A patch built mostly from loops, with acidic and basic side chains lying among histidines and isoleucines, poses a problem of chemical matching: a binder has to accommodate both kinds of charge as well as nonpolar surface. Here the patch belongs to a serine O-acetyltransferase from Micrococcales, and the binder is a nanobody. All structures and binding outcomes come from computer prediction, not from measurement.

Target sequence: MSEPRFSPTSARPRSLVTFIFQDQCETGAPPSSLLKALVRSVFSVRHTAVTLFRLAQAIGPCAPPLASLLKQFNHVVTGADLAWRCKVGPGLVLHHPTGVVWGPGIILGARCRVQQGVTIGGKGGSDEDGSPRIGANVILGAGSRVLGAIEIGDDCIVGANAVVLSDVPSGRTAVGIPARVLNPRASEGV

Starting nanobody: QVQLVETGGGLVQAGGSLRLSCVASGGTSSILTMGWFRQAPGKERDFVAGIYIKDGDAYYQDSVKGRFTISRDNAKNTVYLQMNSLKPEDTAVYYCKAIVITSSSGTGYAAVWGRGTLVTVSS

Folding the sequences together gives this model.
Amino acid sequence: MSEPRFSPTSARPRSLVTFIFQDQCETGAPPSSLLKALVRSVFSVRHTAVTLFRLAQAIGPCAPPLASLLKQFNHVVTGADLAWRCKVGPGLVLHHPTGVVWGPGIILGARCRVQQGVTIGGKGGSDEDGSPRIGANVILGAGSRVLGAIEIGDDCIVGANAVVLSDVPSGRTAVGIPARVLNPRASEGV
Amino acid sequence: QVQLVETGGGLVQAGGSLRLSCVASGGTSSILTMGWFRQAPGKERDFVAGIYIKDGDAYYQDSVKGRFTISRDNAKNTVYLQMNSLKPEDTAVYYCKAIVITSSSGTGYAAVWGRGTLVTVSS
């Protein structure tokens, strides 16, 4: 399986401002200006968490210790512990940032929706285990765990509290502990 | 509640083309993605193609890339699957699927399926 796909525009670098706009337009009307986007980032904790994450990513290559301090600040003020050394596509939504944790090296595609208490990371203390690669349009249900060098395809749903330790093919739903890929049936809720 | 109705299936010779349509009704503003799965006799439903409704970004199973094209017409709440260069292996019941938001907070999600449309590709 190749790297998870970002949006058609993700093959080129994006500015911080572009990310902020694309992230915010997934939960409501697009912000009409940078000032409006920044106001939302101050007054809505889910936007705070994402904006601080994007800022940490923007400064990380030039000032890694400062990016790490910004990650720590984000953790303290929003409850989201988001490593900045990773790849996360545009249109990121953290519905409730409390308890969201992801480690370095993860890949998260465009338009992913991550609920509270979600963990994305390697299985253990060895970098040899690798990190999850998650496609576009994936919904990660509250409290779910996505662990290890696994691939989750585009358009997947991970159920609340699921522990995903194996690959999930595109368009499928994974639930349970350990997670199992459900057979498609009429109306699959999570 | 969102409902999906597929049309456009039928019999076609290998190398031919068909266009499937999936019309969504009921609460269509809650739809995030739509897509197509197929189920051959004796097999599980497999992903074919999907599209993000808001921006039209499309994604495909490797086996159909270059032959199938998914597109949308948001004014008609319809998603199309144009299937070209059809092979006997493409014979299956094709199902439309949507992922919908089920709660006002935006944190509930469900998959909704259509009843399916049969595509038969003869050699």

Numbering is sequential along each chain, with no antibody scheme applied. Substituted residues are always the binder's, and their contact partners are the target's. Each design is made from, and compared with, the parent sequence, meaning the best so far.

Problem: Leu32 in CDR1 rests against target Arg113, while Tyr109 in CDR3 hydrogen-bonds to His95 and lies against Arg113 and Ile139. Does L32F+Y109F leave predicted affinity intact?

Solution: Yes, it is about the same, and the parent sequence stays. Phe32 adds contact with Asn137 and Ile139. Phe109 loses the His95 bond but keeps its other partners and gains a backbone hydrogen bond with Val190. The hydroxyl seems dispensable in this pairing.

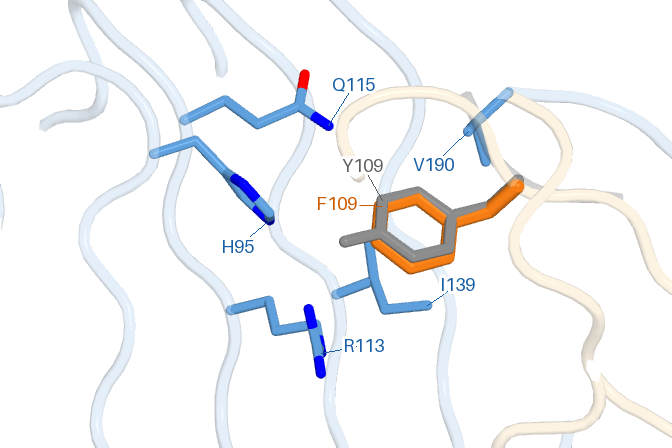
Y109F near target His95, Arg113, Ile139 and Val190, with the old side chain gray, the new one orange and target residues blue. These views use one predicted model apiece and draw its polar contacts as dashes; the description keeps to bonds found in a majority of the models.

Problem: In CDR2, Tyr52 hydrogen-bonds to target Glu26 and nestles against it and Arg111, while Asp55 forms a salt bridge with Arg111. Is Y52W+D55T an improvement over the parent sequence?

Solution: No, it is predicted to be a large step backward. No reliable pose emerges. Losing the hydroxyl and the negative charge together may undo CDR2's polar pairing.

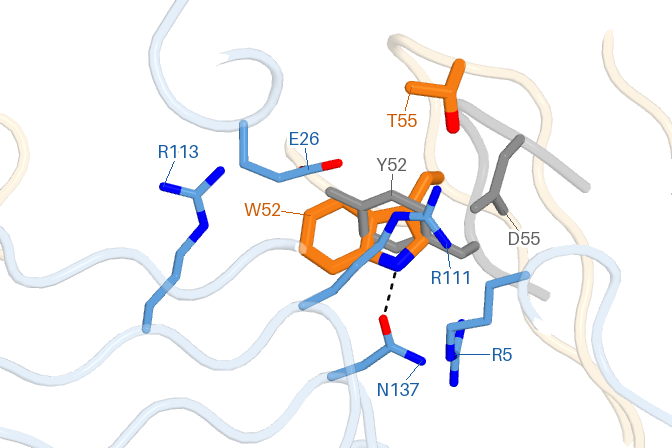
Y52W+D55T near target Glu26, Arg111 and Arg113.

Problem: Tyr59 in CDR2 hydrogen-bonds to target Asn137 and touches Asp154 and Asp155, and Tyr109 meets His95, Arg113 and Ile139. Any binding benefit from Y59P+Y109Q?

Solution: None. The pair is a severe predicted liability, and the binder's placement becomes uncertain. Both aromatic rings are gone, and proline may also distort the backbone.

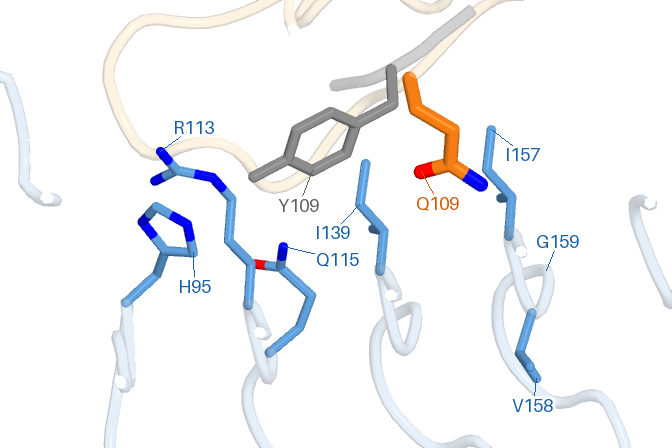
Y109Q near target His95, Arg113 and Ile139.

Problem: Thr33 in CDR1 touches target Asn137, and Ala111 in CDR3 only grazes Ser187 and Glu188. Does modelled affinity survive T33S+A111S?

Solution: Yes, it is essentially unchanged, and the parent sequence is kept. Ser33 brushes Asp155, and Ser111 brushes Ile157 and Thr173. Such light contacts probably contribute little.

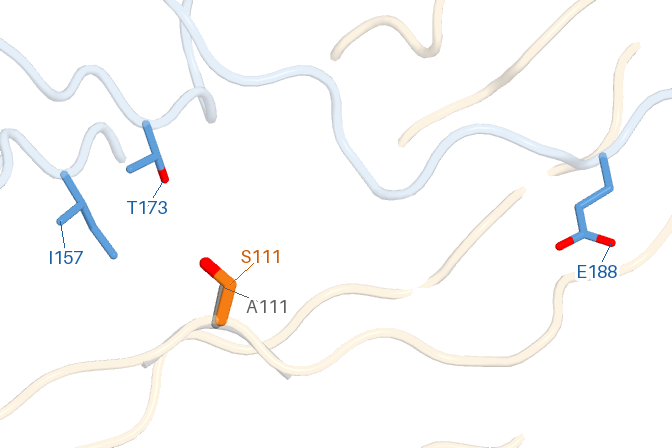
A111S near target Ile157, Thr173 and Glu188.

Problem: Thr33 sits against target Asn137, whereas Ala58 in CDR2 has no lasting partner. Does T33N+A58W improve on the parent sequence?

Solution: No, predicted binding is worse. Asn33 trades the Asn137 contact for a hydrogen bond to Asp155, and Trp58 finds no steady partner either. The contacts do not explain the decline.

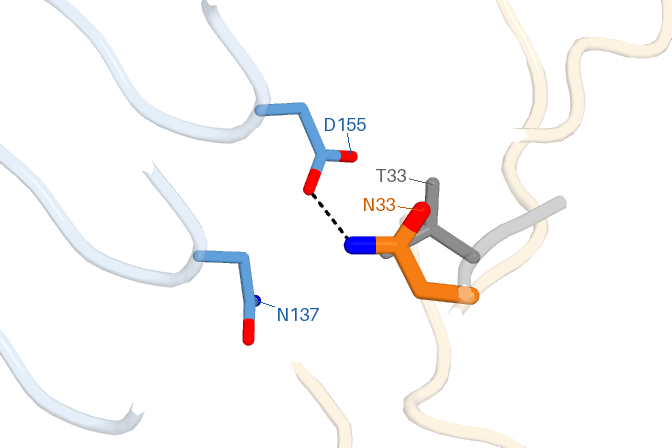
T33N near target Asn137 and Asp155.

Problem: Tyr52 engages target Glu26 and Arg111, and Lys54 in CDR2 hydrogen-bonds to the Cys25 backbone. Is anything gained from Y52L+K54R?

Solution: No, the pair is predicted to do great harm, leaving no trustworthy pose. Arginine preserves the charge at 54, so suspicion falls on leucine's lack of a ring and hydroxyl.

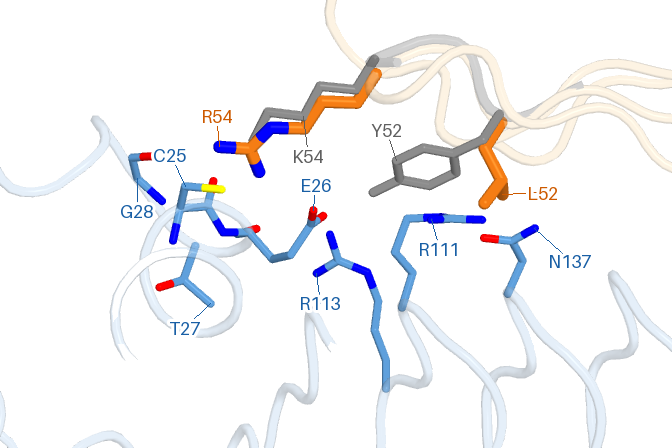
Y52L+K54R laid onto the parent pose, near target Cys25, Glu26 and Arg111.

Problem: Thr33 contacts target Asn137, and Lys54 reaches the Cys25 backbone. Does T33N+K54N preserve predicted affinity?

Solution: No, it drops sharply, and the pose is unresolved. T33N cost less alongside A58W, which hints that a short, neutral residue at 54 is a poor match for the region around acidic Glu26.

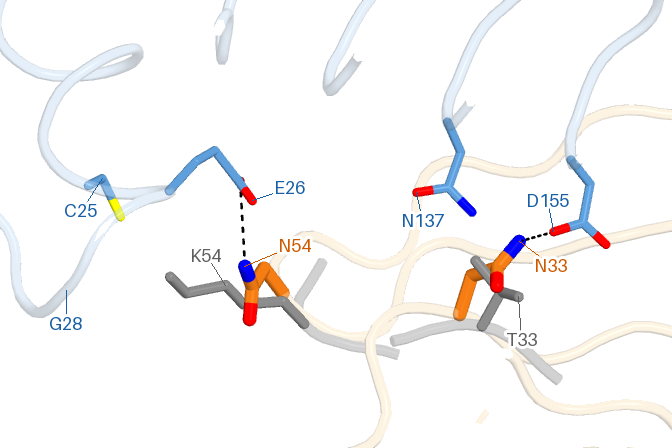
T33N+K54N near target Cys25, Glu26, Asn137 and Asp155.

Problem: Thr107 in CDR3 touches target His95 and makes a backbone hydrogen bond to Gln115, while Tyr109 spans His95, Arg113 and Ile139. Is T107I+Y109H better than the parent sequence?

Solution: No, it is a step backward in the prediction. Ile107 keeps the backbone bond but shifts to His96, and His109 meets Ile139 and Ile157. Both leave His95, and binder Ile99 loses Ile157, so CDR3 probably fits less well.

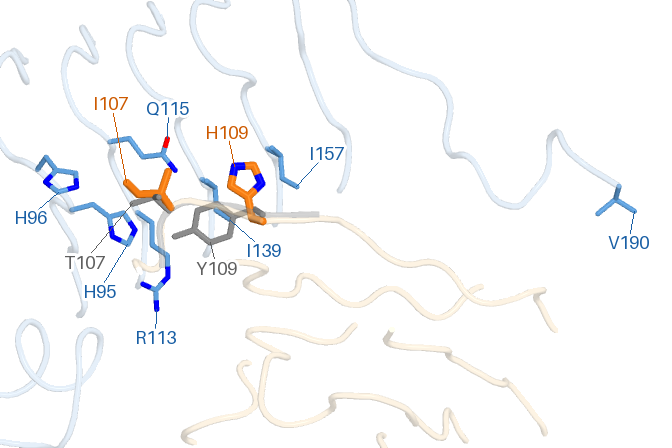
T107I+Y109H near target His95, His96, Ile139 and Ile157.

Problem: Lys54 bonds to the target's Cys25 backbone, and Tyr59 contacts Asn137, Asp154 and Asp155. Any binding benefit from K54R+Y59R?

Solution: Yes, a predicted benefit, and this design becomes the parent sequence. Arg54 forms a salt bridge with Glu26, and Arg59 forms one with Asp154. These pairings apparently outweigh Arg59's closeness to the like charge of target Arg111, though their separate shares are unknown.

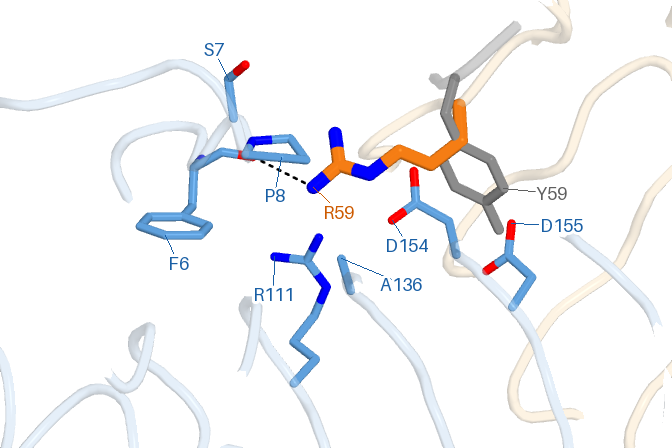
Y59R near target Arg111, Asp154 and Asp155.

Problem: Asp55 pairs with target Arg111 but lies near the like-charged Glu26, and Arg59 pairs with Asp154. Does D55I+R59K keep modelled affinity intact?

Solution: No, it falls steeply, with no dependable pose. Isoleucine relieves the repulsion but forfeits a salt bridge, and lysine may not reproduce arginine's geometry.

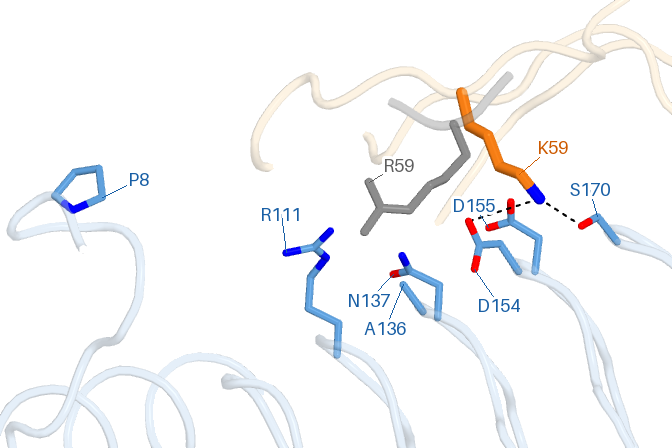
R59K near target Arg111, Asp154 and Asp155.

Problem: In CDR3, Ile99 rests on target Ile157, and Thr107 holds Gln115 through a backbone hydrogen bond. Is I99T+T107E an improvement?

Solution: Yes, a predicted improvement, and both substitutions are carried forward. Thr99 keeps Ile157, while Glu107 retains the backbone bond, lies against His95 and His96, and hydrogen-bonds to His96. Binder Lys97 gains a bond to the Asp155 backbone, although binder Glu44 loses its salt bridge with Arg172. Glutamate's reach toward the histidines plausibly helps, but neither substitution is tested alone.

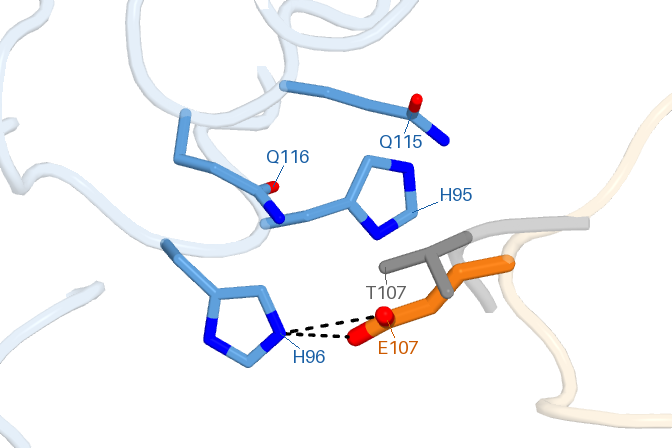
T107E near target His95, His96 and Gln115.

Problem: Tyr52 now hydrogen-bonds to both target Glu26 and Arg113, and Tyr109 still meets His95, Arg113 and Ile139. Does Y52F+Y109I bring any benefit?

Solution: None. It is a major predicted liability, and the binder has no convincing placement. Phenylalanine lacks the hydroxyl for those bonds and isoleucine lacks a flat ring, so either could be responsible.

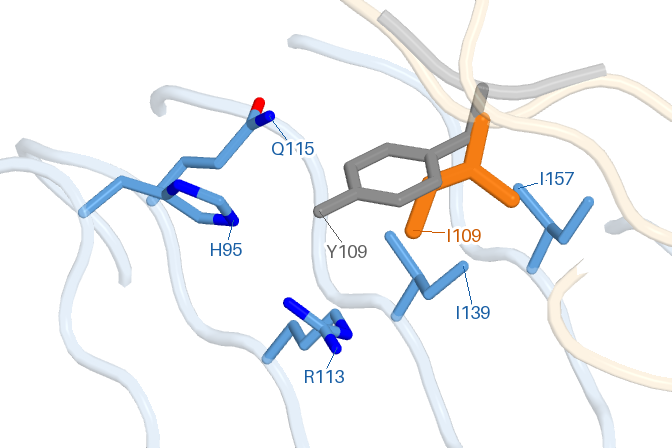
Y109I laid onto the parent pose, near target His95, Arg113 and Ile139.

Problem: Tyr52 bonds to target Glu26 and Arg113, and Thr99 touches Ile157. Does predicted affinity hold up under Y52W+T99V?

Solution: No, it drops heavily. Trp52 lies against Glu26, Arg111 and Asn137 without tyrosine's hydrogen bonds. Binder Thr33 loses Asn137, and binder Arg54 gains a bond to the Cys25 backbone. Since Val99 keeps Ile157, the change at 52 is the likelier cause.

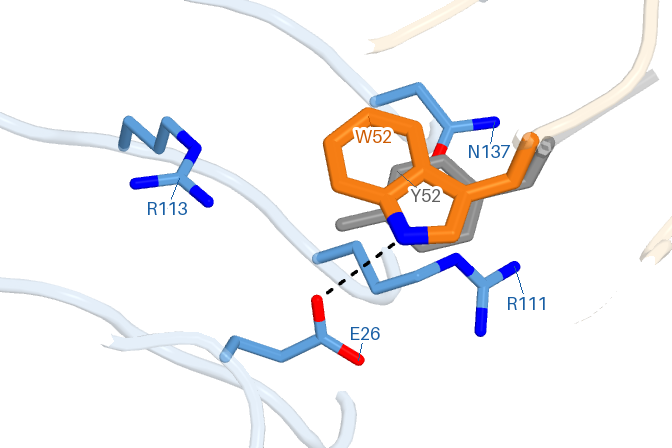
Y52W near target Glu26, Arg111, Arg113 and Asn137.

Problem: Lys97 in CDR3 hydrogen-bonds to the backbones of target Asp155 and Gly171, and Thr99 meets Ile157. Does K97Y+T99M outdo the parent sequence?

Solution: No, it is computed to be far worse. Tyr97 touches and hydrogen-bonds to Asp155 but loses Gly171, while Met99 spreads across Ile139, Asp155 and Ile157. The added bulk seemingly cannot replace lysine's charged tip and backbone bonds.

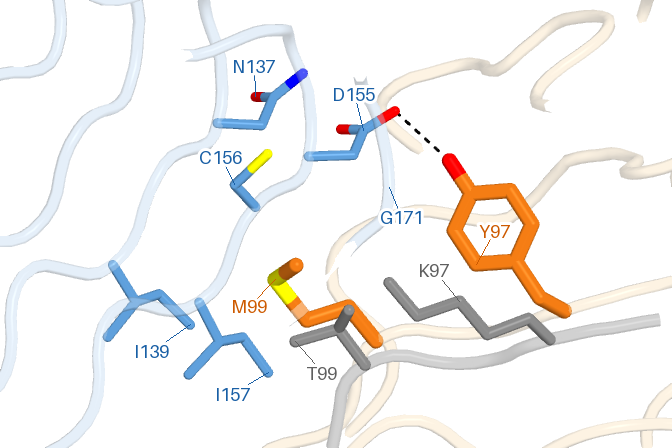
K97Y+T99M near target Ile139, Asp155, Ile157 and Gly171.

Problem: In CDR2, Asp57 forms a salt bridge with target Arg111, and Arg59 forms one with Asp154. Any binding benefit from D57N+R59I?

Solution: None. The pair is a predicted liability. Asn57 still touches Arg111 and hydrogen-bonds to it, and Ile59 still touches Asp154. Both salt bridges are gone, however, which suggests that charge matters beyond contact alone.

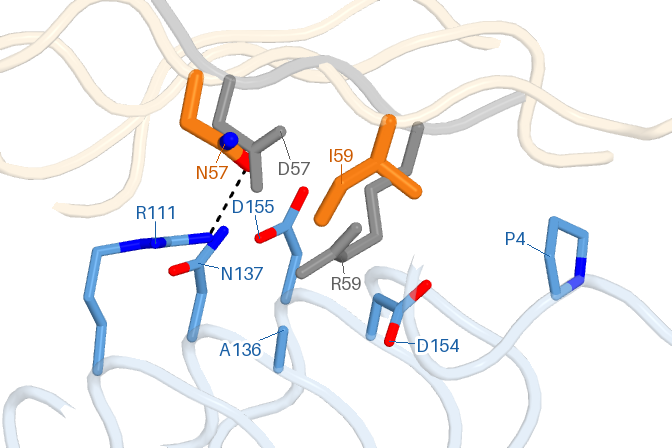
D57N+R59I near target Arg111 and Asp154.

Problem: Arg54 pairs with target Glu26, and Tyr109 contacts His95, Arg113 and Ile139. Does R54K+Y109D leave modelled affinity intact?

Solution: No, it drops a long way, and the pose shifts. Lys54 returns to the Cys25 backbone, Asp109 only skims Gln115 and Ile139, and binder Glu107 loses His96 and Gln115. Lysine served at 54 in the starting design, so the small, charged aspartate is the stronger suspect.

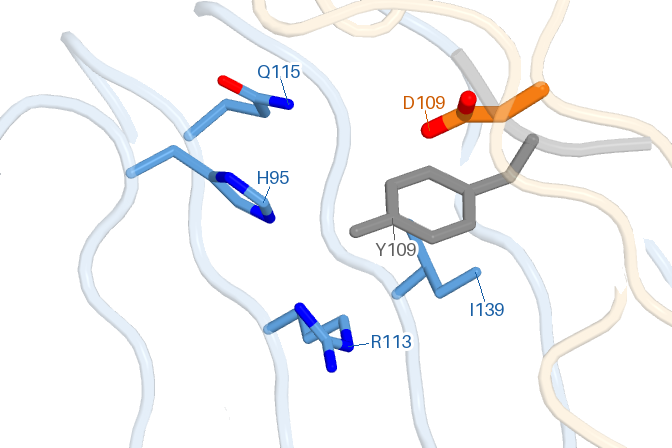
Y109D near target His95, Arg113, Gln115 and Ile139.

Problem: Tyr52 bonds to target Glu26 and Arg113, and Lys97 to the Asp155 and Gly171 backbones. Is Y52D+K97S an improvement?

Solution: No, it is a large predicted step backward, without a credible pose. Aspartate may repel Glu26, and serine is probably too short to make lysine's bonds.

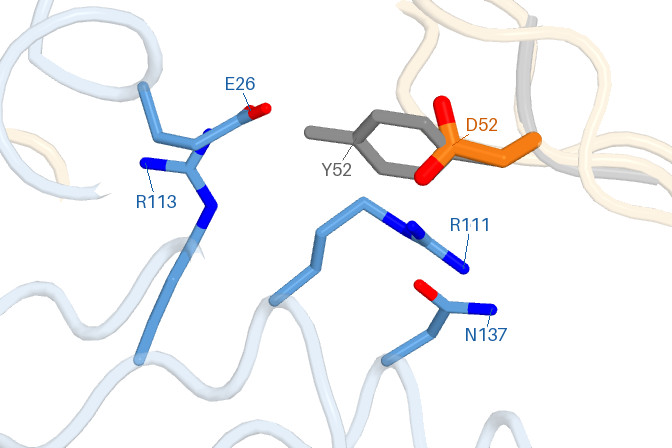
Y52D laid onto the parent pose, near target Glu26, Arg111 and Arg113.

The best design overall carries K54R+Y59R+I99T+T107E. It is predicted to bind far better than the starting nanobody, with moderate confidence in its modelled interface.

Final sequence: QVQLVETGGGLVQAGGSLRLSCVASGGTSSILTMGWFRQAPGKERDFVAGIYIRDGDARYQDSVKGRFTISRDNAKNTVYLQMNSLKPEDTAVYYCKATVITSSSGEGYAAVWGRGTLVTVSS

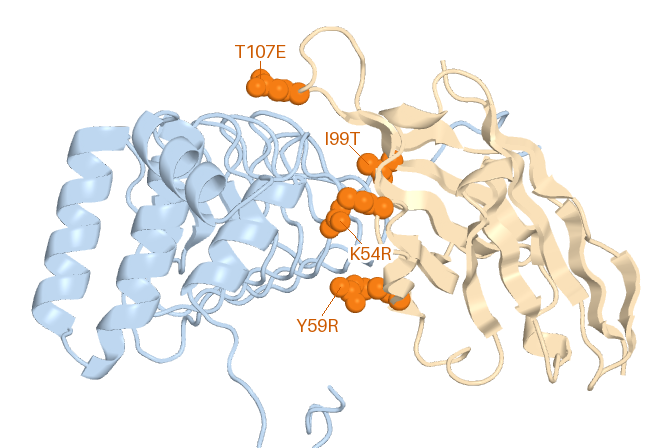
The whole final complex, with the target pale blue, the binder pale orange and side chains that differ from the start as orange spheres.

The predictions favor a CDR2 that answers the target charge for charge: Arg54 for target Glu26, Asp55 and Asp57 for Arg111, and Arg59 for Asp154. They also favor tyrosine at 52, which offers both a ring and a hydroxyl. Every design replacing it fares far worse, though always with a second substitution present.

In CDR3, the preferred set is Lys97 reaching the target backbone at Asp155 and Gly171, a compact Thr99 against Ile157, Glu107 beside His95 and His96, and a six-membered aromatic ring at 109 over Arg113 and Ile139. Binder Leu32 and Thr33 add contacts that tolerate some change, while framework Phe37, Arg45, Phe47 and Trp113 meet target Ser170, Gly171 and Pro184.

The predictions argue against neutralizing CDR2's charges, replacing Tyr52 or Lys97, or putting a smaller polar or aliphatic residue at 109. They also give no reason to add bulk merely to gain contacts.